The target is a RelE/ParE family toxin from a type II toxin-antitoxin system of Legionellales. Its binding site is mostly helical, with contributions from strand and loop residues.

Target sequence: MKIIKTKHFDKWAIKNRVSDESLNIAAKEIAIEIYEANYGGGVIKKRVANKGRGKSGSTRSIVAFKKGKHCFFVFGFEKNAKSDISSNEEKAFKIVAKSLLAYSDVEIDKLIEEGALVGVENE

Starting nanobody (VHH): ELQLVESGGGLVQAGGSLTVSCAASGDLDTYIRIGWSRQAPGKERELVAEIILNVYIQYADTVKGRFTISRDNAKNTLYLQMNSLKPEDTAMYYCAASGTYREGNDFEHWGQGTQVTVSG

Computed backbone of the complex, before any changes:
């Protein structure tokens, strides 16, 4: 299973001090069905820890995942700024997730090479 | 904060091609939606093309197969390549971006527009 960020999420994660280590932990938890919400269509809400914060994670990630597929971090938000995604956002993220989860390994590698997707480094 | 500046509009004959550009003052990668809308005189603004999260591209039915949205990450610039232009494509073309998801023509940031006129 590859762990992948959209370029939008990568920029957000850097700004919000969400490390690749935290994303690896979150992806492993998702794979064993530990997450906050399942919207269907492979769209999952997952709590992700911020590095260097004194309290447990205030951030949420929208993730595209299905068993036997790769894990894609699509969108992030702070709980204080946004309690949940809207139904319109949910619809849009399902469309994006369908596209991401349909990619072959070759297509994913090409998108990472082109900079449209960003791989998460394993420790 | 974000400034969007369109360029490349002009007069073109029917069947011709034109590319319009949008230079952004901020990093377009931080925006959920980036796209192009157009407004012909006396008509409502129409979403022409959009990119969602750098992975999903959608076109209006009226331009599918003729128009291509793209971007140059190094130049932080959004493009709309318009081929097989028709007089009905005559409009002011606007670049747009949103940091949160919104539907239709509900964008947070707009450019001033660039005029495209298709004659013949």
């Amino acid at each position: 299973m590859k762990i992948i960020k959209t370029k939008h999420f990568d920029k957000w994660a850097i700004k919000n001090r969400v490390s690749d280590e935290s994303l690896n932990i979150a992806a492993k938890e998702i794979a064993i069905e530990i997450y906050e919400a399942n919207y269907g269509g492979g769209v999952i809400k997952k709590r992700v820890a911020n590095k260097g914060r004194g309290k447990s994670g205030s951030t949420r990630s929208i993730v595209a995942f299905k068993k036997g597929k790769h894990c894609f971090f699509v969108f992030g938000f702070e709980k204080n700024a946004k309690s949940d995604i809207s139904s319109n956002e949910e619809k849009a993220f399902k469309i994006v997730a369908k596209s991401l989860l349909a990619y072959s390994d070759v297509e994913i590698d090409k998108l990472i090479e082109e900079g449209a997707l960003v791989g998460v480094e394993n420790e | 904060e974000l400034q969007l500046v369109e360029s490349g509009g002009g007069l073109v004959q029917a069947g011709g091609s034109l590319t319009v550009s949008c230079a952004a003052s901020g990093d377009l990668d931080t925006y959920i939606r980036i796209g192009w809308s157009r407004q012909a005189p006396g008509k409502e603004r129409e979403l022409v093309a959009e990119i969602i999260l750098n992975v999903y591209i959608q076109y209006a039915d009226t331009v599918k197969g003729r128009f291509t949205i793209s971007r140059d990450n190094a130049k932080n610039t959004l493009y709309l390549q318009m081929n097989s232009l028709k007089p009905e494509d005559t409009a002011m073309y606007y670049c747009a971006a949103s940091g949160t998801y919104r539907e239709g023509n509900d964008f947070e940031h707009w450019g001033q527009g660039t005029q495209v006129t298709v004659s013949g």

The site combines a nonpolar patch (F75, F93, I95, V96, L100) with polar stretches around K7, H8 and K11 and around N88, E89 and K91. Every structure and binding outcome here comes from computation, not experiment.

Each round mutates the baseline, the best nanobody so far. Numbering is sequential along each chain, and residues belong to the nanobody unless marked as the target's.

## Round 1

Problem: In CDR2, L53 rests against target H8, F93 and V96, while E103 in CDR3 meets target N88. What do L53Y and E103S do?

Solution: Predicted binding is weaker, so the baseline stays. The complex cannot be modelled reliably, and either mutation could be responsible.

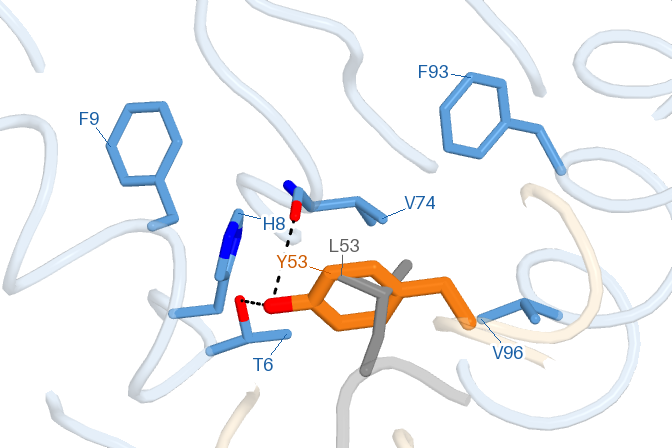
L53Y is shown with the old side chain gray, the new one orange and target residues, including H8, F93 and V96, blue. Dashes in these pictures mark polar contacts in a single prediction; the text follows the consensus of the predictions, so the two can differ.

## Round 2

Problem: N54 in CDR2 only grazes target K7, H8 and A116. Does N54S matter?

Solution: Predicted binding is about the same, and the baseline stands. Serine brushes target H8, which I32 stops touching. Exchanging small polar residues at such a light contact apparently costs little.

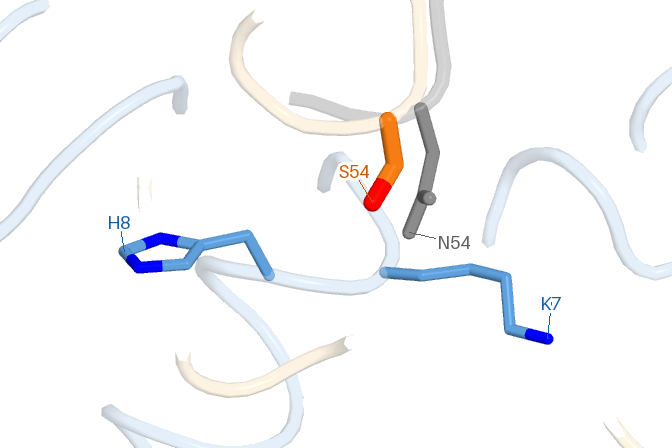
N54S is shown with target K7 and H8.

## Round 3

Problem: I32 in CDR1 lies against target H8 and F75. How does I32F fare?

Solution: The variant is a better predicted binder and becomes the baseline. F32 contacts target F75 and F93, suggesting that a larger ring suits this aromatic pair. Elsewhere, N54 gains a hydrogen bond to the target H8 backbone, and L53 leaves target V96.

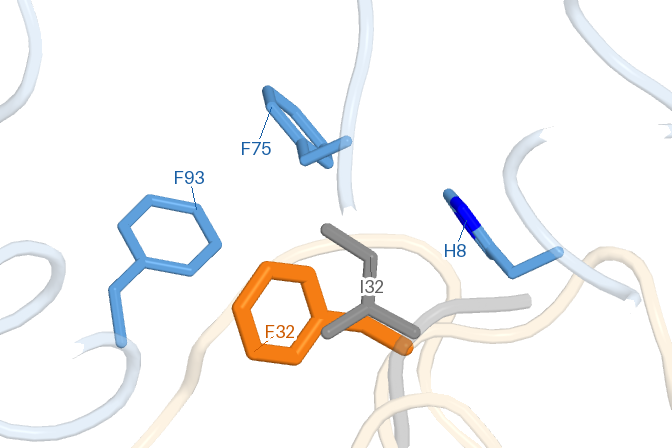
I32F is shown with target H8, F75 and F93.

## Round 4

Problem: N54 now hydrogen-bonds to the target H8 backbone. What follows from N54H?

Solution: The mutation is predicted to destabilize the complex and is dropped. No dependable structure emerges, but the bulkier ring may be unable to reproduce asparagine's bond.

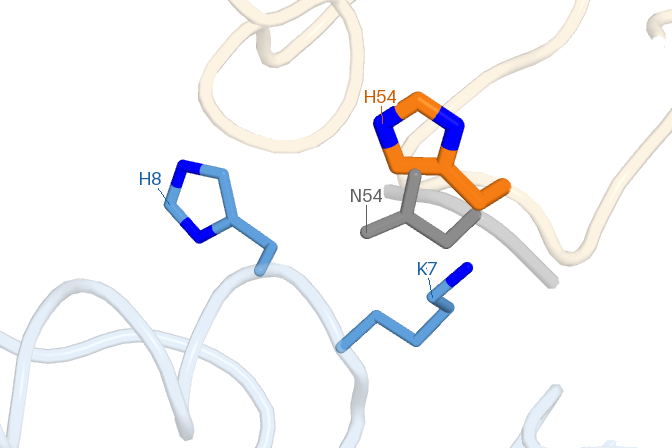
N54H is shown with target K7 and H8.

## Round 5

Problem: L53 touches target H8 and F93. What does L53S do?

Solution: Predicted binding is weaker, so leucine stays. Serine's placement is uncertain, though a small polar group probably covers this largely nonpolar surface less well.

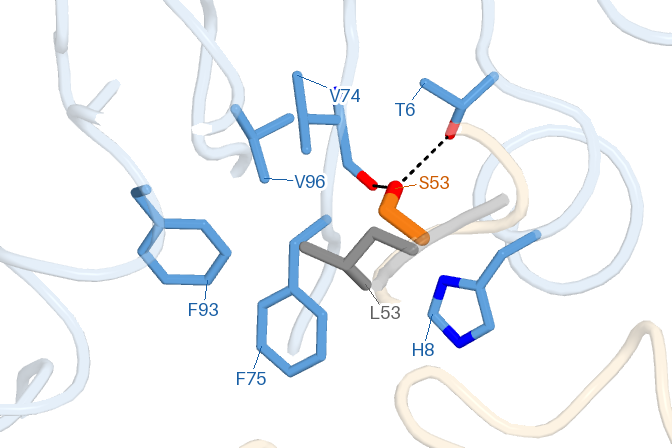
L53S is shown near target H8, F93 and V96.

## Round 6

Problem: D29 in CDR1 contacts target K7 and K11, forming a salt bridge with the former, and F32 meets target F75 and F93. How do D29E and F32V fare?

Solution: This is a far poorer predicted binder and is discarded. With no reliable structure, the cause is unclear. Valine may be too short for the aromatic pair, or glutamate may misplace the charge.

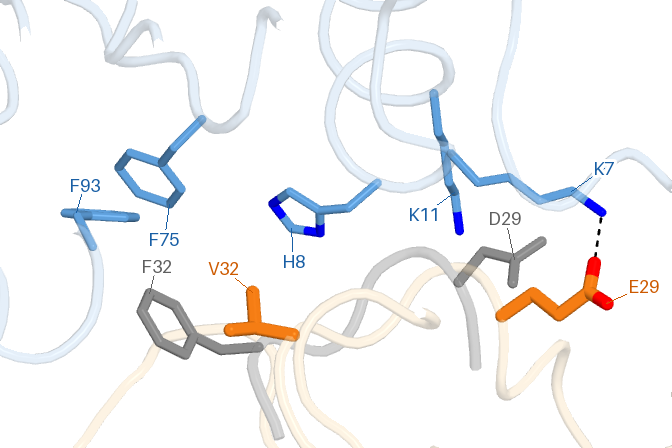
D29E and F32V are shown near target K7, K11, F75 and F93.

## Round 7

Problem: T30 in CDR1 touches target K11 and makes a backbone hydrogen bond to target H8, while L53 meets target H8 and F93. What do T30S and L53S do together?

Solution: They are predicted to destabilize the complex, and neither is kept. S30 only skims its former partners, and S53 shifts to target V96. D29 also loses target K11, and Y101 loses target N88. Given round 5, L53S could explain the decline alone.

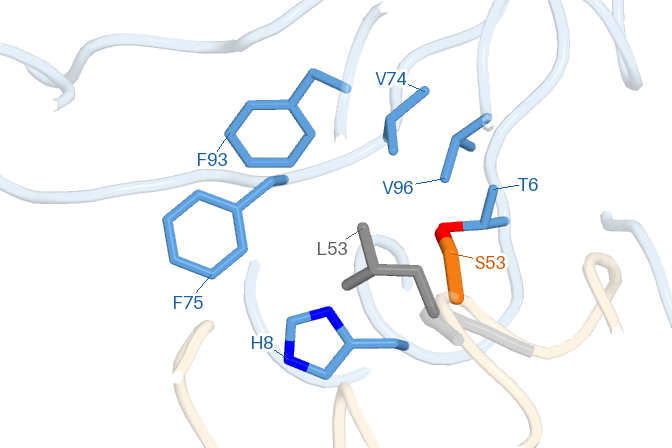
L53S is shown near target H8, F93 and V96.

## Round 8

Problem: F32 contacts target F75 and F93, and Y56 in CDR2 covers target I95 and V96. What comes of F32L with Y56K?

Solution: Predicted binding is essentially unchanged, and the baseline remains. L32 retains only target F75, and K56 only target I95. The mutations may both be neutral, or their effects may cancel.

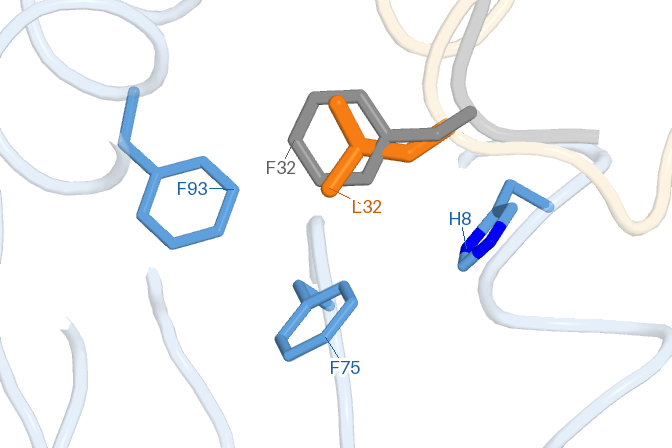
F32L is shown with target H8, F75 and F93.

## Round 9

Problem: F32 sits against target F75 and F93, while E103 hydrogen-bonds to target N88. How does F32L fare with E103R?

Solution: The pair makes a poorer predicted binder and is set aside. No trustworthy structure explains why. Arginine might be repelled by target K91, but its effect is not isolated.

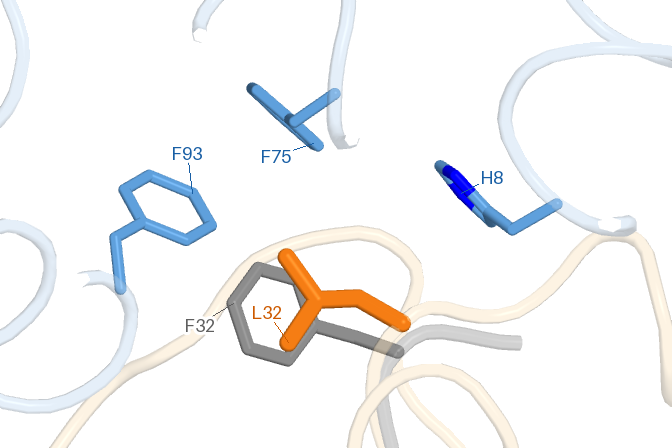
F32L is shown with target H8, F75 and F93.

## Round 10

Problem: Neither R33 in CDR1 nor I57 in CDR2 touches the target consistently. What do R33T and I57K do?

Solution: Predicted binding is stronger, and both join the baseline. The new residues also lack lasting target contacts, so contacts do not explain the gain. An indirect effect on loop shape is possible.

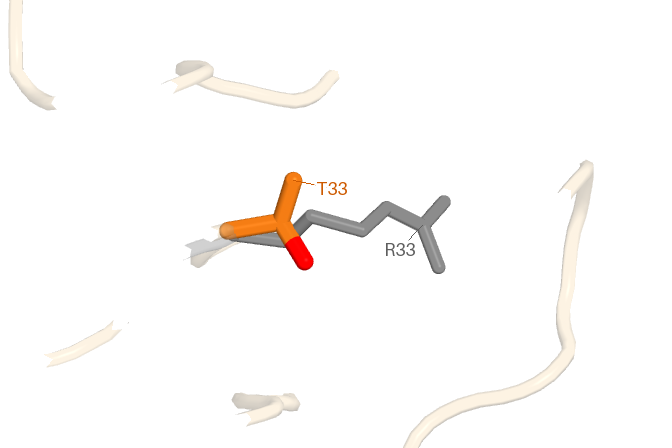
R33T is shown, with no target residue close enough to draw.

## Round 11

Problem: I52 in CDR2 rests on target V96, while E103 touches target N88 and forms a salt bridge with target K91. What follows from I52F and E103L?

Solution: They are predicted to destabilize the complex greatly and are rejected. F52 hardly reaches target V96, L103 keeps target N88 but cannot form the bridge, and N54 loses its hydrogen bond. Poor fit and lost charge pairing may both contribute.

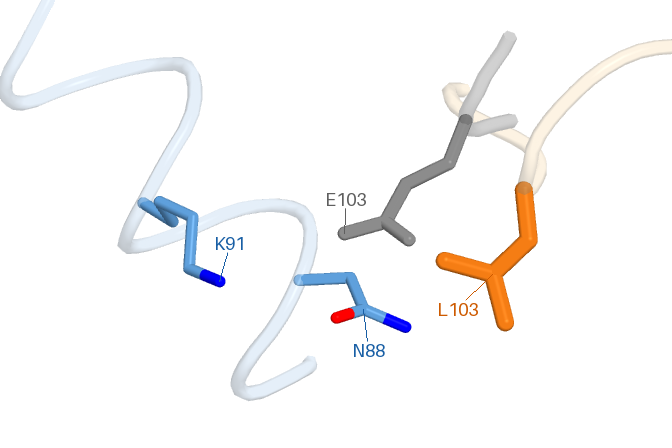
E103L is shown with target N88 and K91.

## Round 12

Problem: D29 contacts target K7 and K11, now with a salt bridge to the latter. What does D29T do?

Solution: Predicted binding is weaker, so aspartate stays. Threonine touches only target K7, with no bridge. This lysine pair appears to favor a negative partner.

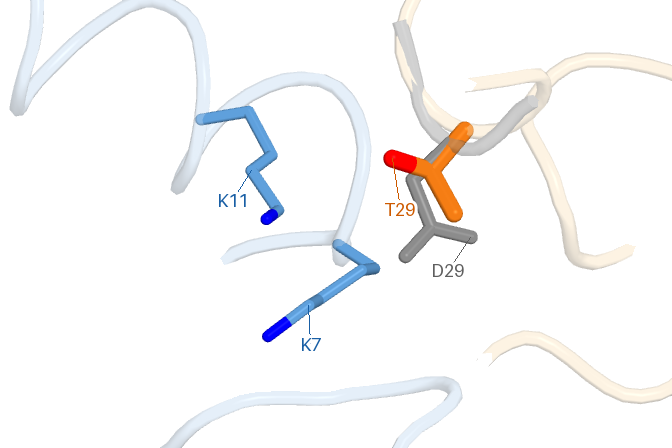
D29T is shown with target K7 and K11.

## Round 13

Problem: L53 meets target H8 and F93, and Y56 meets target I95 and S99. How do L53W and Y56H fare?

Solution: The result is a poorer predicted binder, leaving the baseline intact. W53 additionally reaches target T6, V74, F75 and V96 and hydrogen-bonds to the target V74 backbone. H56 keeps target I95 and hydrogen-bonds to target S99. However, F32 loses target F75 and N54 loses its bond, so tryptophan may gain its contacts by displacing useful neighbors.

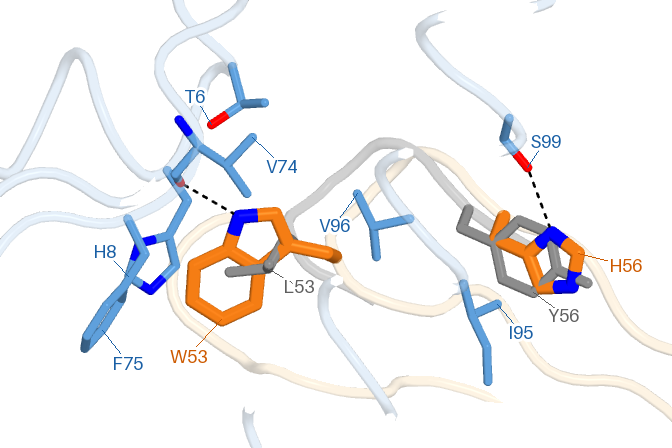
L53W and Y56H are shown near target H8, V74, F75, I95 and S99.

## Round 14

Problem: Y56 lies against target I95 and S99. What does Y56K do alone?

Solution: It is predicted to stabilize the complex and enters the baseline. K56 keeps target I95, and L53 regains target V96, perhaps because a flexible side chain lets the loop settle. In round 8, F32L may have cancelled this benefit, although the baseline then differed.

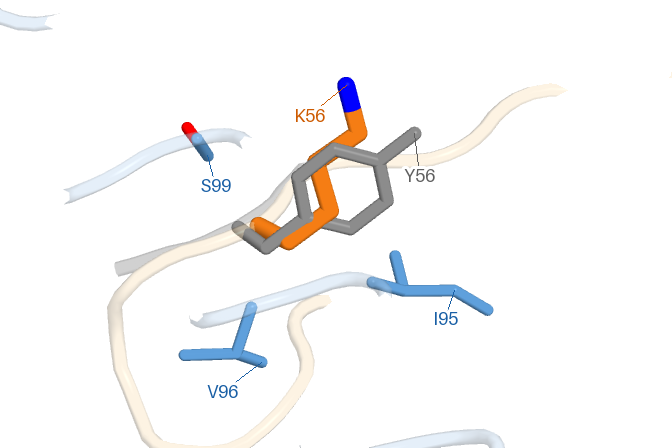
Y56K is shown with target I95, V96 and S99.

## Round 15

Problem: Q58 in CDR2 grazes target I95, while Y101 in CDR3 spans target N88, E89 and A92. What comes of Q58K and Y101P?

Solution: Predicted binding is much weaker, and both are dropped. K58 remains peripheral, P101 loses target A92, and F32 loses a contact with target E89. Proline is the likelier cause, since it removes a broad ring and constrains the backbone, but it is not tested alone.

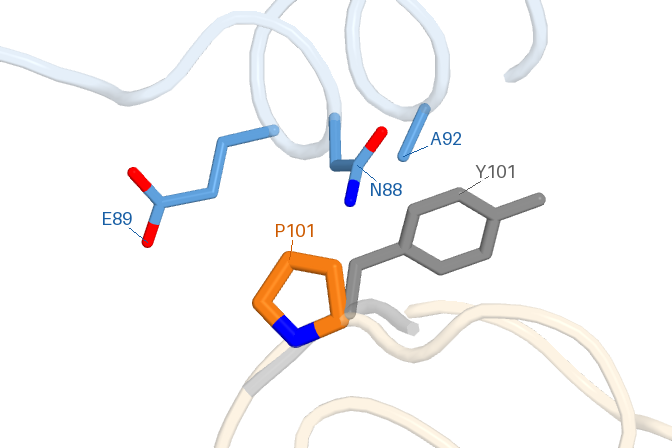
Y101P is shown with target N88, E89 and A92.

## Round 16

Problem: I52 sits against target V96. How does I52F fare alone?

Solution: It gives a far poorer predicted binder, so isoleucine remains. The ring only skims target I95 and V96, and F32 loses target E89. Phenylalanine probably has an unsuitable shape here, which could also account for round 11.

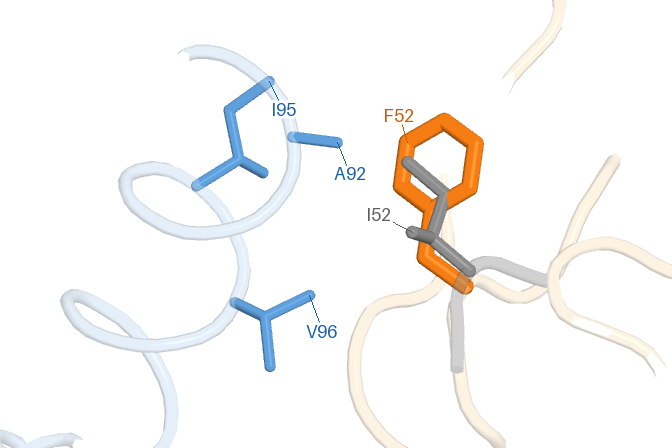
I52F is shown with target A92, I95 and V96.

## Round 17

Problem: T30 makes a backbone hydrogen bond to target H8. What does T30L do?

Solution: The mutation is predicted to destabilize the complex and is not kept. Leucine contacts target K11, but the bond disappears, as it does with serine in round 7. Threonine's branched shape may hold the backbone in position.

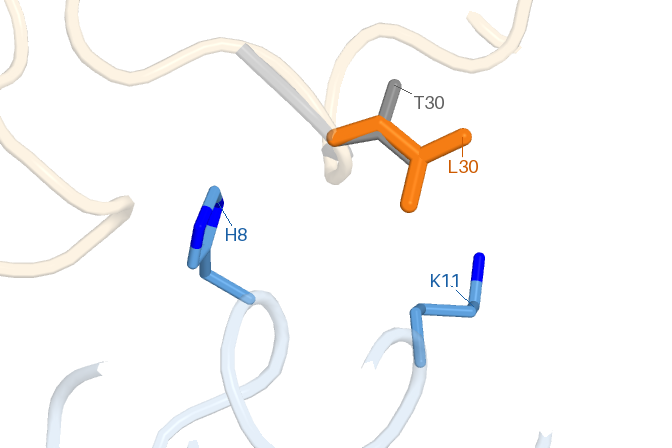
T30L is shown with target H8 and K11.

## Round 18

Problem: D27 in CDR1 forms a salt bridge with target K11, and Y101 covers target N88, E89 and A92. What follows from D27S and Y101M?

Solution: Predicted binding is far weaker, and the baseline holds. S27 has no lasting contact, while M101 trades target N88 for target F93. Despite new contacts elsewhere, D29 loses its bridge to target K11 and T30 its bond to target H8. Disruption of this polar network is a plausible cause, though losing tyrosine may also matter.

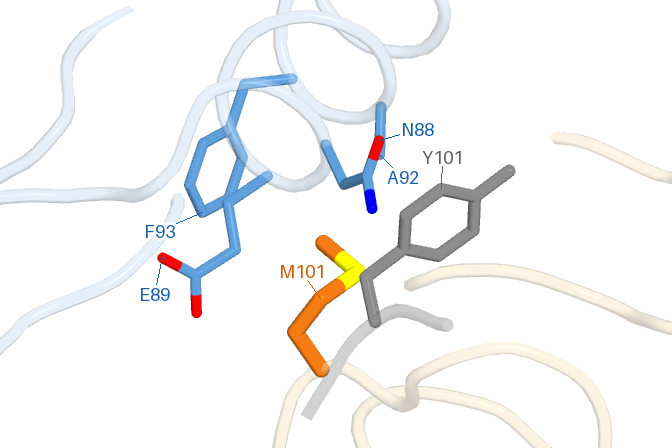
Y101M is shown with target N88, E89, A92 and F93.

## What the predictions favor

The best design comes from round 14, carries I32F, R33T, Y56K and I57K, and is a far better predicted binder than the start.

Final sequence: ELQLVESGGGLVQAGGSLTVSCAASGDLDTYFTIGWSRQAPGKERELVAEIILNVKKQYADTVKGRFTISRDNAKNTLYLQMNSLKPEDTAMYYCAASGTYREGNDFEHWGQGTQVTVSG

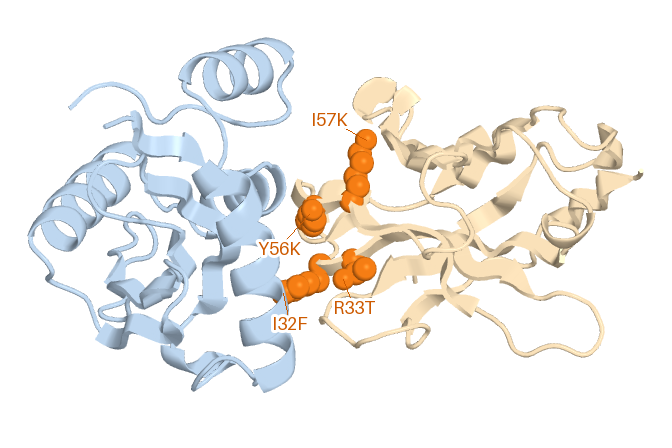
The final complex is shown with the target pale blue, the nanobody pale orange and side chains that differ from the start as orange spheres.

The predictions favor closely fitted nonpolar side chains: aromatic F32 against target F75 and F93, branched I52 against target V96, and medium-sized L53 against target H8, F93 and V96. Beside target I95, they prefer lysine to tyrosine at position 56.

The confidently modelled final interface also pairs acidic D27 with target K11, D29 with target K7 and K11, and E103 with target K91. T30 and N54 hydrogen-bond with target H8, and the broad Y101 side chain covers target N88, E89 and A92. The roles of D27, Y101 and E103 are less certain because none is mutated alone, and T33 and K57 are supported only as a pair.

The predictions disfavor phenylalanine at 52, serine at 53, histidine at 54, leucine at 30 and loss of charge at 29. Combined mutations also argue against large rings at 53 and smaller residues at 32. Extra contacts appear to be a poor trade when they displace these interactions.